# Mutating a nanobody against RsbS

The nanobody covers a largely helical face of RsbS, a negative regulator of sigma-B from Actinomycetes. Valine, leucine and alanine side chains form a nonpolar patch beside several polar residues, and the target's C-terminal loop lies against the binder. All structures and outcomes here come from computation, with nothing measured in an assay.

Target sequence: MVEVGGVLVATLGDELDDAEALAFQHDVAARVVRERVRGVLLDISALEVVDSFISKVIGDTASVVRVLGARVAVVGMRPAVAITLVELGLPLAGVTTALTLDHGMRALTRPGDGAGLPPVGDGAARGPGTP

Starting nanobody: QVQLVESGGRLVQTGGSLRLSCAASGDTFSIYAMGWFRQAPGKEREFVAAIVWSTRSTYYADSVAGRFTISRDNAKNTVALQMNSLKPEDTAIYYCAAVWPPSPFATHLYWGQGTQVTVSS

Computed backbone of the complex, before any changes:
Amino acid sequence: MVEVGGVLVATLGDELDDAEALAFQHDVAARVVRERVRGVLLDISALEVVDSFISKVIGDTASVVRVLGARVAVVGMRPAVAITLVELGLPLAGVTTALTLDHGMRALTRPGDGAGLPPVGDGAARGPGTP
Amino acid sequence: QVQLVESGGRLVQTGGSLRLSCAASGDTFSIYAMGWFRQAPGKEREFVAAIVWSTRSTYYADSVAGRFTISRDNAKNTVALQMNSLKPEDTAIYYCAAVWPPSPFATHLYWGQGTQVTVSS
Repeated sequence: MVEVGGVLVATLGDELDDAEALAFQHDVAARVVRERVRGVLLDISALEVVDSFISKVIGDTASVVRVLGARVAVVGMRPAVAITLVELGLPLAGVTTALTLDHGMRALTRPGDGAGLPPVGDGAARGPGTP
Repeated sequence: QVQLVESGGRLVQTGGSLRLSCAASGDTFSIYAMGWFRQAPGKEREFVAAIVWSTRSTYYADSVAGRFTISRDNAKNTVALQMNSLKPEDTAIYYCAAVWPPSPFATHLYWGQGTQVTVSS
């Protein structure tokens, strides 16, 4: 994993077993907290196919990054992988998807999109507990 | 439709202890993770602590590590923050946050209204 400009770039390899996938999620979360990164790019370009386990790892990692106060984007998602994630009901809500690493970096580093409080009562798909 | 309600914020002396609680209600889906953030006057909101539901892994900001402990209630969608050895710089509004499982529209990071903690010198 490599940090660039306050954004952690984490590559998810193919053929991870259960232990490697859990270690990846933990390592990403630990780096987000320790290094106070503002965003994480999950690079899944190596995945040609996903099963329900890897799909869950992607979604859970994104969710953990969000609760730690960082933004998350998924880059390099192949069309077949995207279809599988939708069919498995593993939403990437609150997660920007981008075709390239550069687009993902731009999405995560836009001014006003940091880890601060979202504006109160705006129309973004947020729950009733908005600060 | 999810609500997070914090409680337990009050005035305490330096070196004292305080326990915050956050109860989640509404949507029937399982929580992925919950956490605490804080915002002091004139500062940006900062991460304090988080717990991942499935793994029970905990994470802490360096400024509170060793002094604060986040925990969950096994029978409820509730998280607590035990704050020990409090310092004046811990004075802030403390916000609960949660990540819920998917809905037809999205998994969101939900926020509570906040609870005031004031640590007097």

Numbering runs sequentially along each chain and follows no antibody scheme. At the start, binder A33, F37, V99 and L109 surround target V67, while binder F47 and Y59 cover target V33 and L68. Each step mutates the current lead, the best binder so far.

Step 1. Next to the starting design, the V99→I variant is predicted to bind far worse. In CDR3, V99 rests against target S63 and V67, but with isoleucine the nanobody cannot be placed reliably. An extra carbon on a stiff, β-branched side chain may crowd this spot. Valine stays.

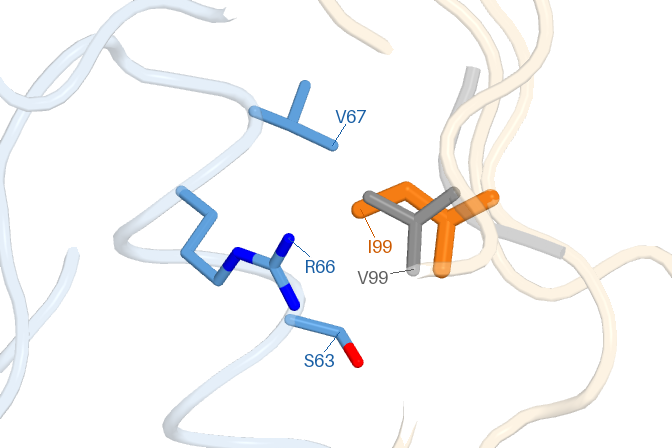
V99→I beside target S63, R66 and V67, with the old side chain in gray, the new one in orange and target residues in blue. The close-ups each come from a single predicted structure, whose polar contacts are dashed; the text follows the consensus of the predictions, so the two can differ.

Step 2. Variant T107→W is modelled as a severely compromised binder. This CDR3 threonine only grazes target S63, R66, A93 and G94, and the mutant has no dependable binding mode. Light contact need not mean spare room, and a rigid indole is probably too large here. The lead is unchanged.

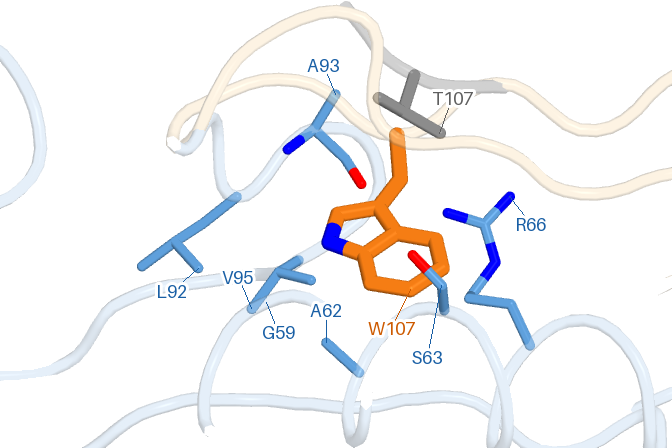
T107→W laid onto the earlier design's pose, near target S63, R66, A93 and V95.

Step 3. A106→T + Y110→V in the binder is predicted to weaken binding greatly. Within CDR3, A106 brushes target A93, and Y110 lies against target G127 and P128. No convincing complex forms once the first gains a branch and the second loses its ring. Either change could be responsible, and both are dropped.

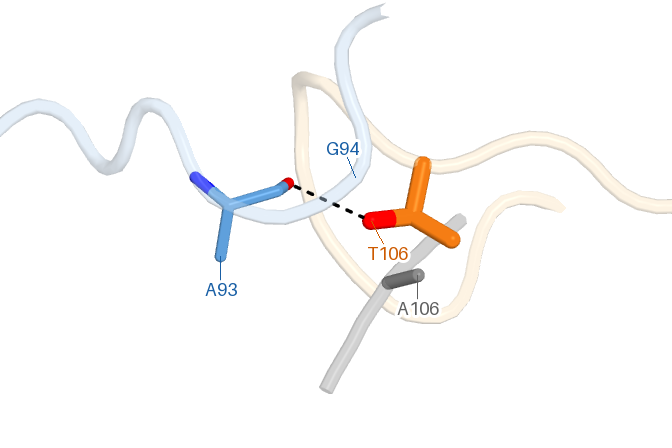
A106→T beside target A93 and G94.

Step 4. Compared with the current lead, the M34→I + V99→I variant is expected to bind far worse. M34 in CDR1 has only marginal contact with target V67, whereas V99 packs against it and target S63. The mutant's placement is uncertain. Since V99→I does similar damage alone, this says little about M34→I. Neither is kept.

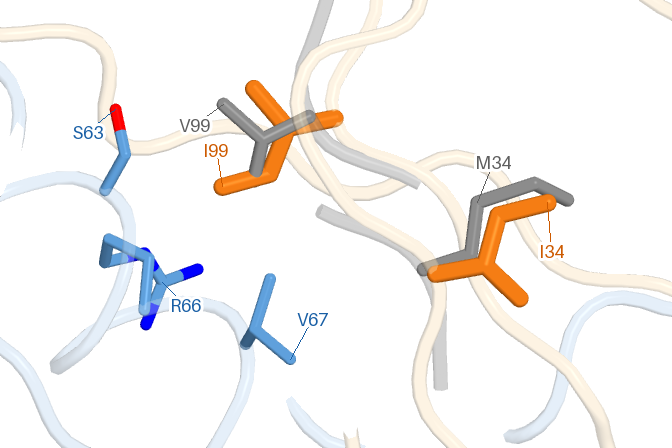
M34→I + V99→I with target S63, R66 and V67.

Step 5. Variant A106→F + L109→Q comes out as a much poorer binder in the prediction. In CDR3, A106 just reaches target A93, and L109 leans on target R66 and V67. The variant finds no clear orientation. The ring may crowd the target's loop, or the polar amide may cover target V67 poorly. Both are discarded.

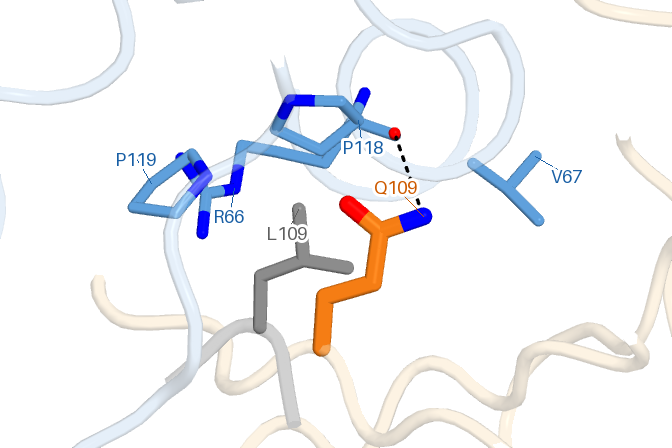
L109→Q near target R66, V67, P118 and P119.

Step 6. Y32→F in the binder strengthens predicted binding. This CDR1 ring still lies against target D60 and S63 and now also meets target V64. Removing the hydroxyl plausibly lets it settle closer to that nonpolar side chain. Elsewhere, binder A50 gains packing against target V67 as binder L109 loses it, and binder V52 eases off target V64. This variant becomes the current lead.

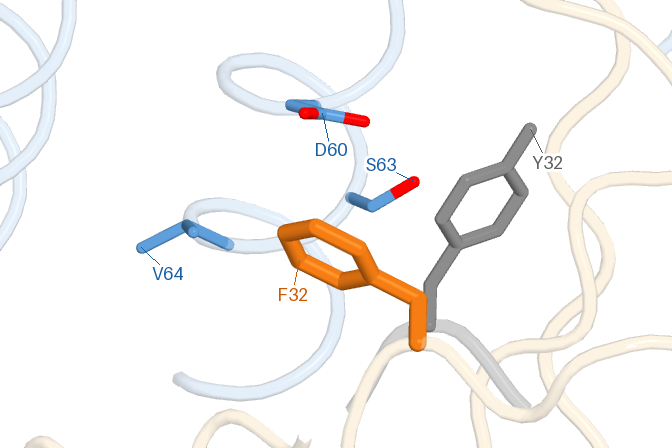
Y32→F beside target D60, S63 and V64.

Step 7. Next to the current lead, the A33→L + F105→W variant is computed to bind far worse. A33 in CDR1 sits against target V67, and F105 in CDR3 nestles among target I58, L85 and L92. Enlarging both leaves no trustworthy complex. The replacements are still hydrophobic, which suggests a problem of fit at one or both sites. Neither is retained.

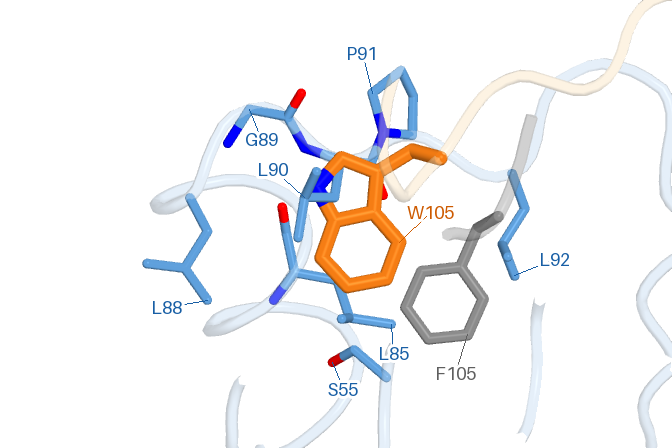
F105→W laid onto the earlier design's pose, near target S55, L85, L90 and L92.

Step 8. Variant G35→L is predicted to be a badly compromised binder. G35 in CDR1 makes glancing contact with target V67, and with leucine the docking becomes unreliable. The absence of a side chain probably leaves room for that valine, although glycine could also matter to the nanobody's own fold. Glycine stays.

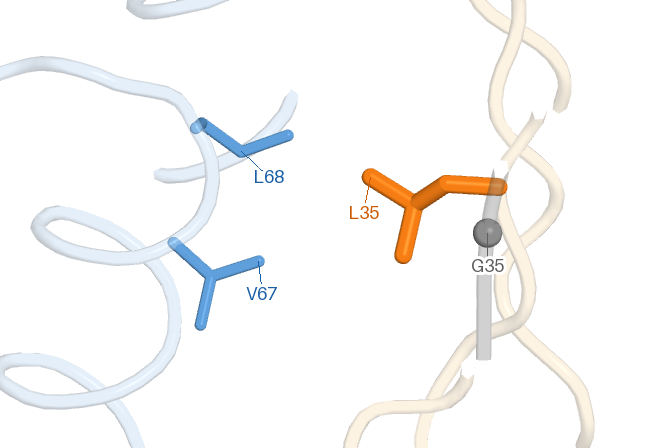
G35→L beside target V67 and L68.

Step 9. P101→A + T107→F in the binder sharply weakens modelled binding. In the lead's CDR3, P101 skims target S63. T107 now packs against that serine, hydrogen-bonds to target R66 and shares a backbone hydrogen bond with target A93. The variant cannot be positioned with confidence. An aromatic ring at 107 echoes step 2, though losing proline's rigidity may contribute. Both mutations are dropped.

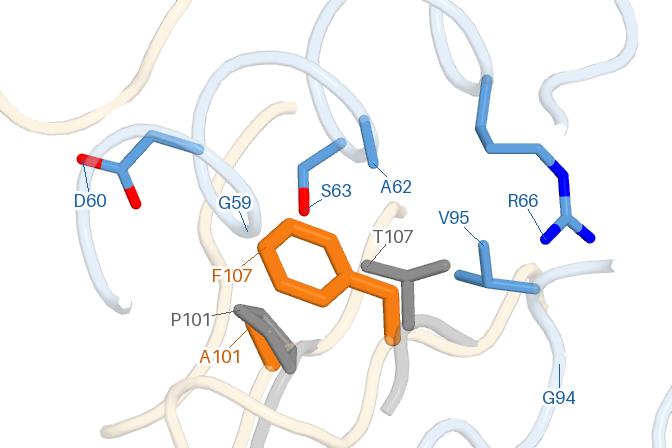
P101→A + T107→F laid onto the earlier design's pose, near target D60, S63, R66 and V95.

Step 10. Against the current lead, the Y59→F + Y110→S variant is predicted to bind about equally well. In CDR2, F59 keeps the tyrosine's contacts with target H26, A29 and L68 and adds target V33. In CDR3, Y110 by now only brushes target A125, and serine makes no lasting contact. Neither the hydroxyl at 59 nor the ring at 110 appears essential, but without a gain the lead stands.

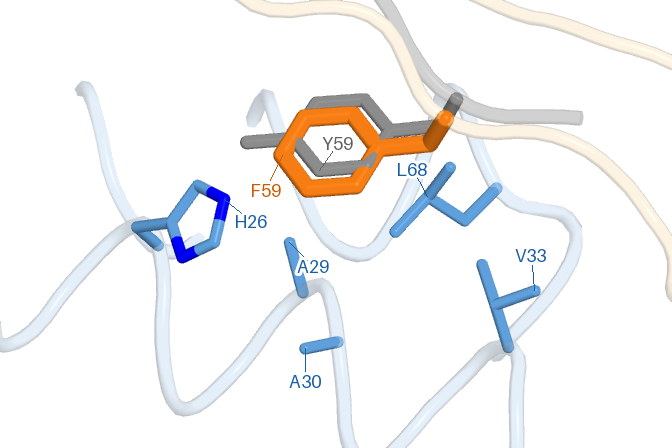
Y59→F among target H26, A29, V33 and L68.

Step 11. Variant V99→R + F105→D is modelled as a far weaker binder. V99 covers target S63 and V67, and F105 contacts target I58, L85 and L92. With both CDR3 positions charged, no credible arrangement emerges. Arginine may be repelled by nearby target R66, and aspartate would be costly to bury among hydrocarbons. Neither is carried forward.

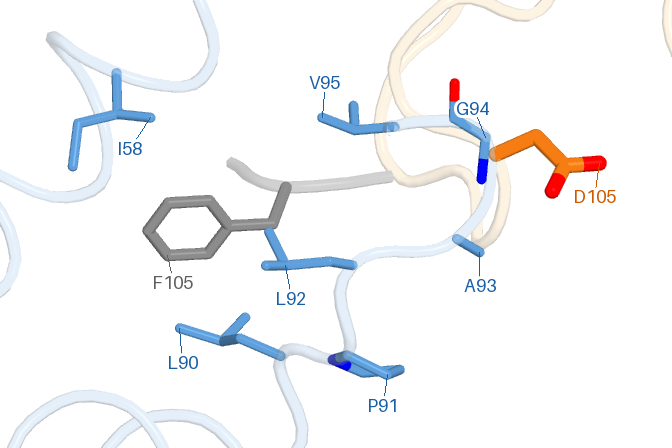
F105→D laid onto the earlier design's pose, near target I58, L90, L92 and V95.

Step 12. V52→E + F105→L in the binder is expected to weaken binding severely. V52 in CDR2 lightly touches target V64, and F105 occupies its hydrophobic cluster, but the mutant has no well-defined position. Leucine may fill the cluster less fully than a ring, or glutamate may be unwelcome beside a valine. The lead is unchanged.

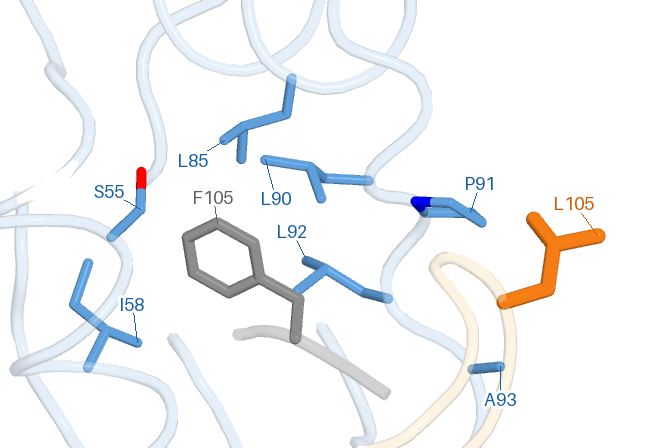
F105→L laid onto the earlier design's pose, near target I58, L85, L90 and L92.

Step 13. Next to the current lead, the S57→T + W100→N variant is predicted to bind better. Neither position 57 in CDR2 nor 100 in CDR3 holds a consistent target contact, before or after, so direct contacts do not explain the gain. The nanobody does shift, bringing binder S103 against target P91 and binder F105 against target V95. An indirect effect on loop shape is possible. Both mutations enter the lead.

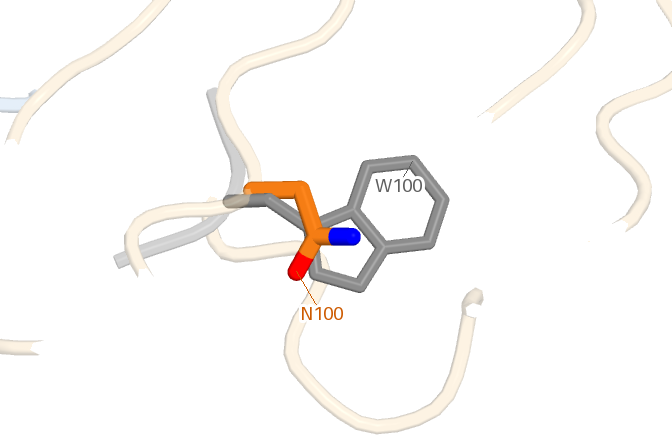
W100→N, with no target residue close enough to be drawn.

Step 14. Variant V99→E + P101→Q behaves as an improved binder in the prediction. In CDR3, E99 preserves valine's packing against target S63 and V67, hydrogen-bonds to that serine, and adds packing and a salt bridge with target R66. Where P101 merely grazes target S63, glutamine hydrogen-bonds to target D60, S63 and the backbone of G59. Both flexible, polar side chains seem suited to this polar stretch of helix. In the framework, R45 gains a hydrogen bond to the backbone of target P118, and F47 and Y95 gain packing with target V33 and V120, respectively. Binder S103 loses its hold on target P91, as does binder T107 on target A62. The pair is carried forward.

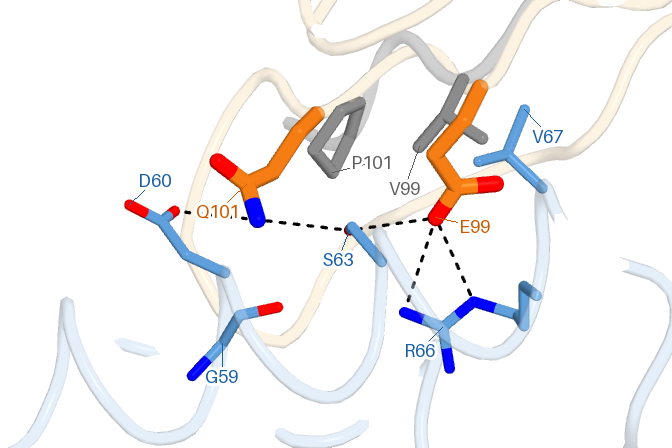
V99→E + P101→Q beside target G59, D60, S63, R66 and V67.

Step 15. E99→V in the binder leaves predicted binding about as it is. The restored valine packs against target S63, R66 and V67 without the hydrogen bond or salt bridge, while the backbone of binder T107 gains a hydrogen bond to target R66. This reversion separates the previous pair: the salt bridge appears dispensable, so Q101 probably supplies most of that gain. The lead keeps E99.

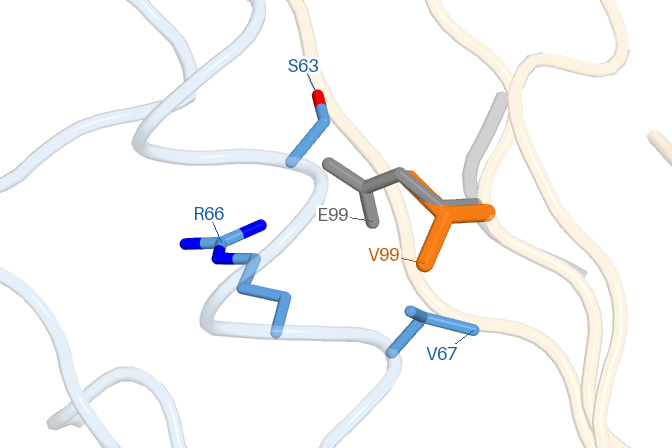
E99→V beside target S63, R66 and V67.

Step 16. Compared with the current lead, the V52→I + T107→L variant is computed to bind about equally well. Position 52 in CDR2 only skims target V64 with either side chain. In CDR3, L107 trades threonine's hydrogen bond to target R66 for packing against target A62, R66 and V95, and binder Y59 gains a hydrogen bond to target H26. The new packing may offset the lost bond, with leucine fitting where aromatic rings seem not to. Neither mutation is adopted.

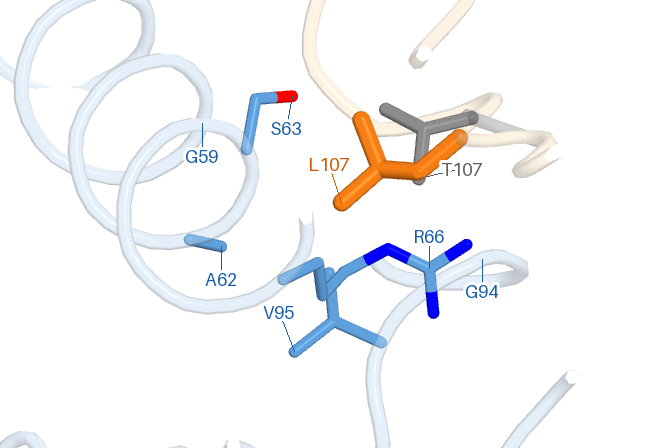
T107→L among target A62, S63, R66 and V95.

The best design overall is the lead from step 14, carrying Y32→F + S57→T + V99→E + W100→N + P101→Q. It is predicted to bind far better than the starting nanobody, with moderate confidence in the modelled interface.

Final nanobody: QVQLVESGGRLVQTGGSLRLSCAASGDTFSIFAMGWFRQAPGKEREFVAAIVWSTRTTYYADSVAGRFTISRDNAKNTVALQMNSLKPEDTAIYYCAAENQPSPFATHLYWGQGTQVTVSS

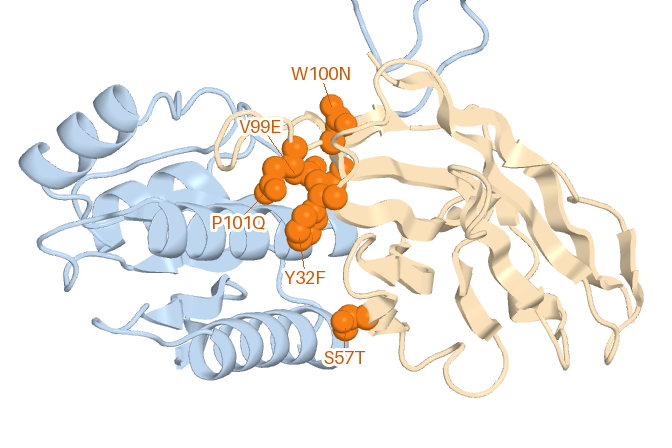
The final complex, with the target in pale blue, the binder in pale orange and the side chains that differ from the start as orange spheres.

The predictions favor a close nonpolar fit around target V67 and L68, supplied by small binder residues at 33, 35 and 50 and aromatic ones at 37, 47 and 59. Near target D60 and S63, they favor phenylalanine at binder position 32 and a hydrogen-bonding glutamine at 101. With that glutamine present, either valine or glutamate serves at 99.

Binder F105 sits among target I58, L85, L90, L92 and V95 and is best preserved, although its unfavorable replacements all come paired with other mutations. Position 107 appears to accept threonine or leucine beside target R66. Framework R45, Y95 and W111 hold the target's C-terminal loop, and framework E46 forms a salt bridge with target R36, though none of these is probed by mutation. Binder T57 and N100 are favored as a pair despite lacking steady contacts.

The clearest things to avoid in the binder are leucine at 35, isoleucine at 99 and tryptophan at 107, each of which greatly weakens predicted binding on its own. Paired mutations also suggest caution with phenylalanine at 107 and extra bulk at 33 or 106.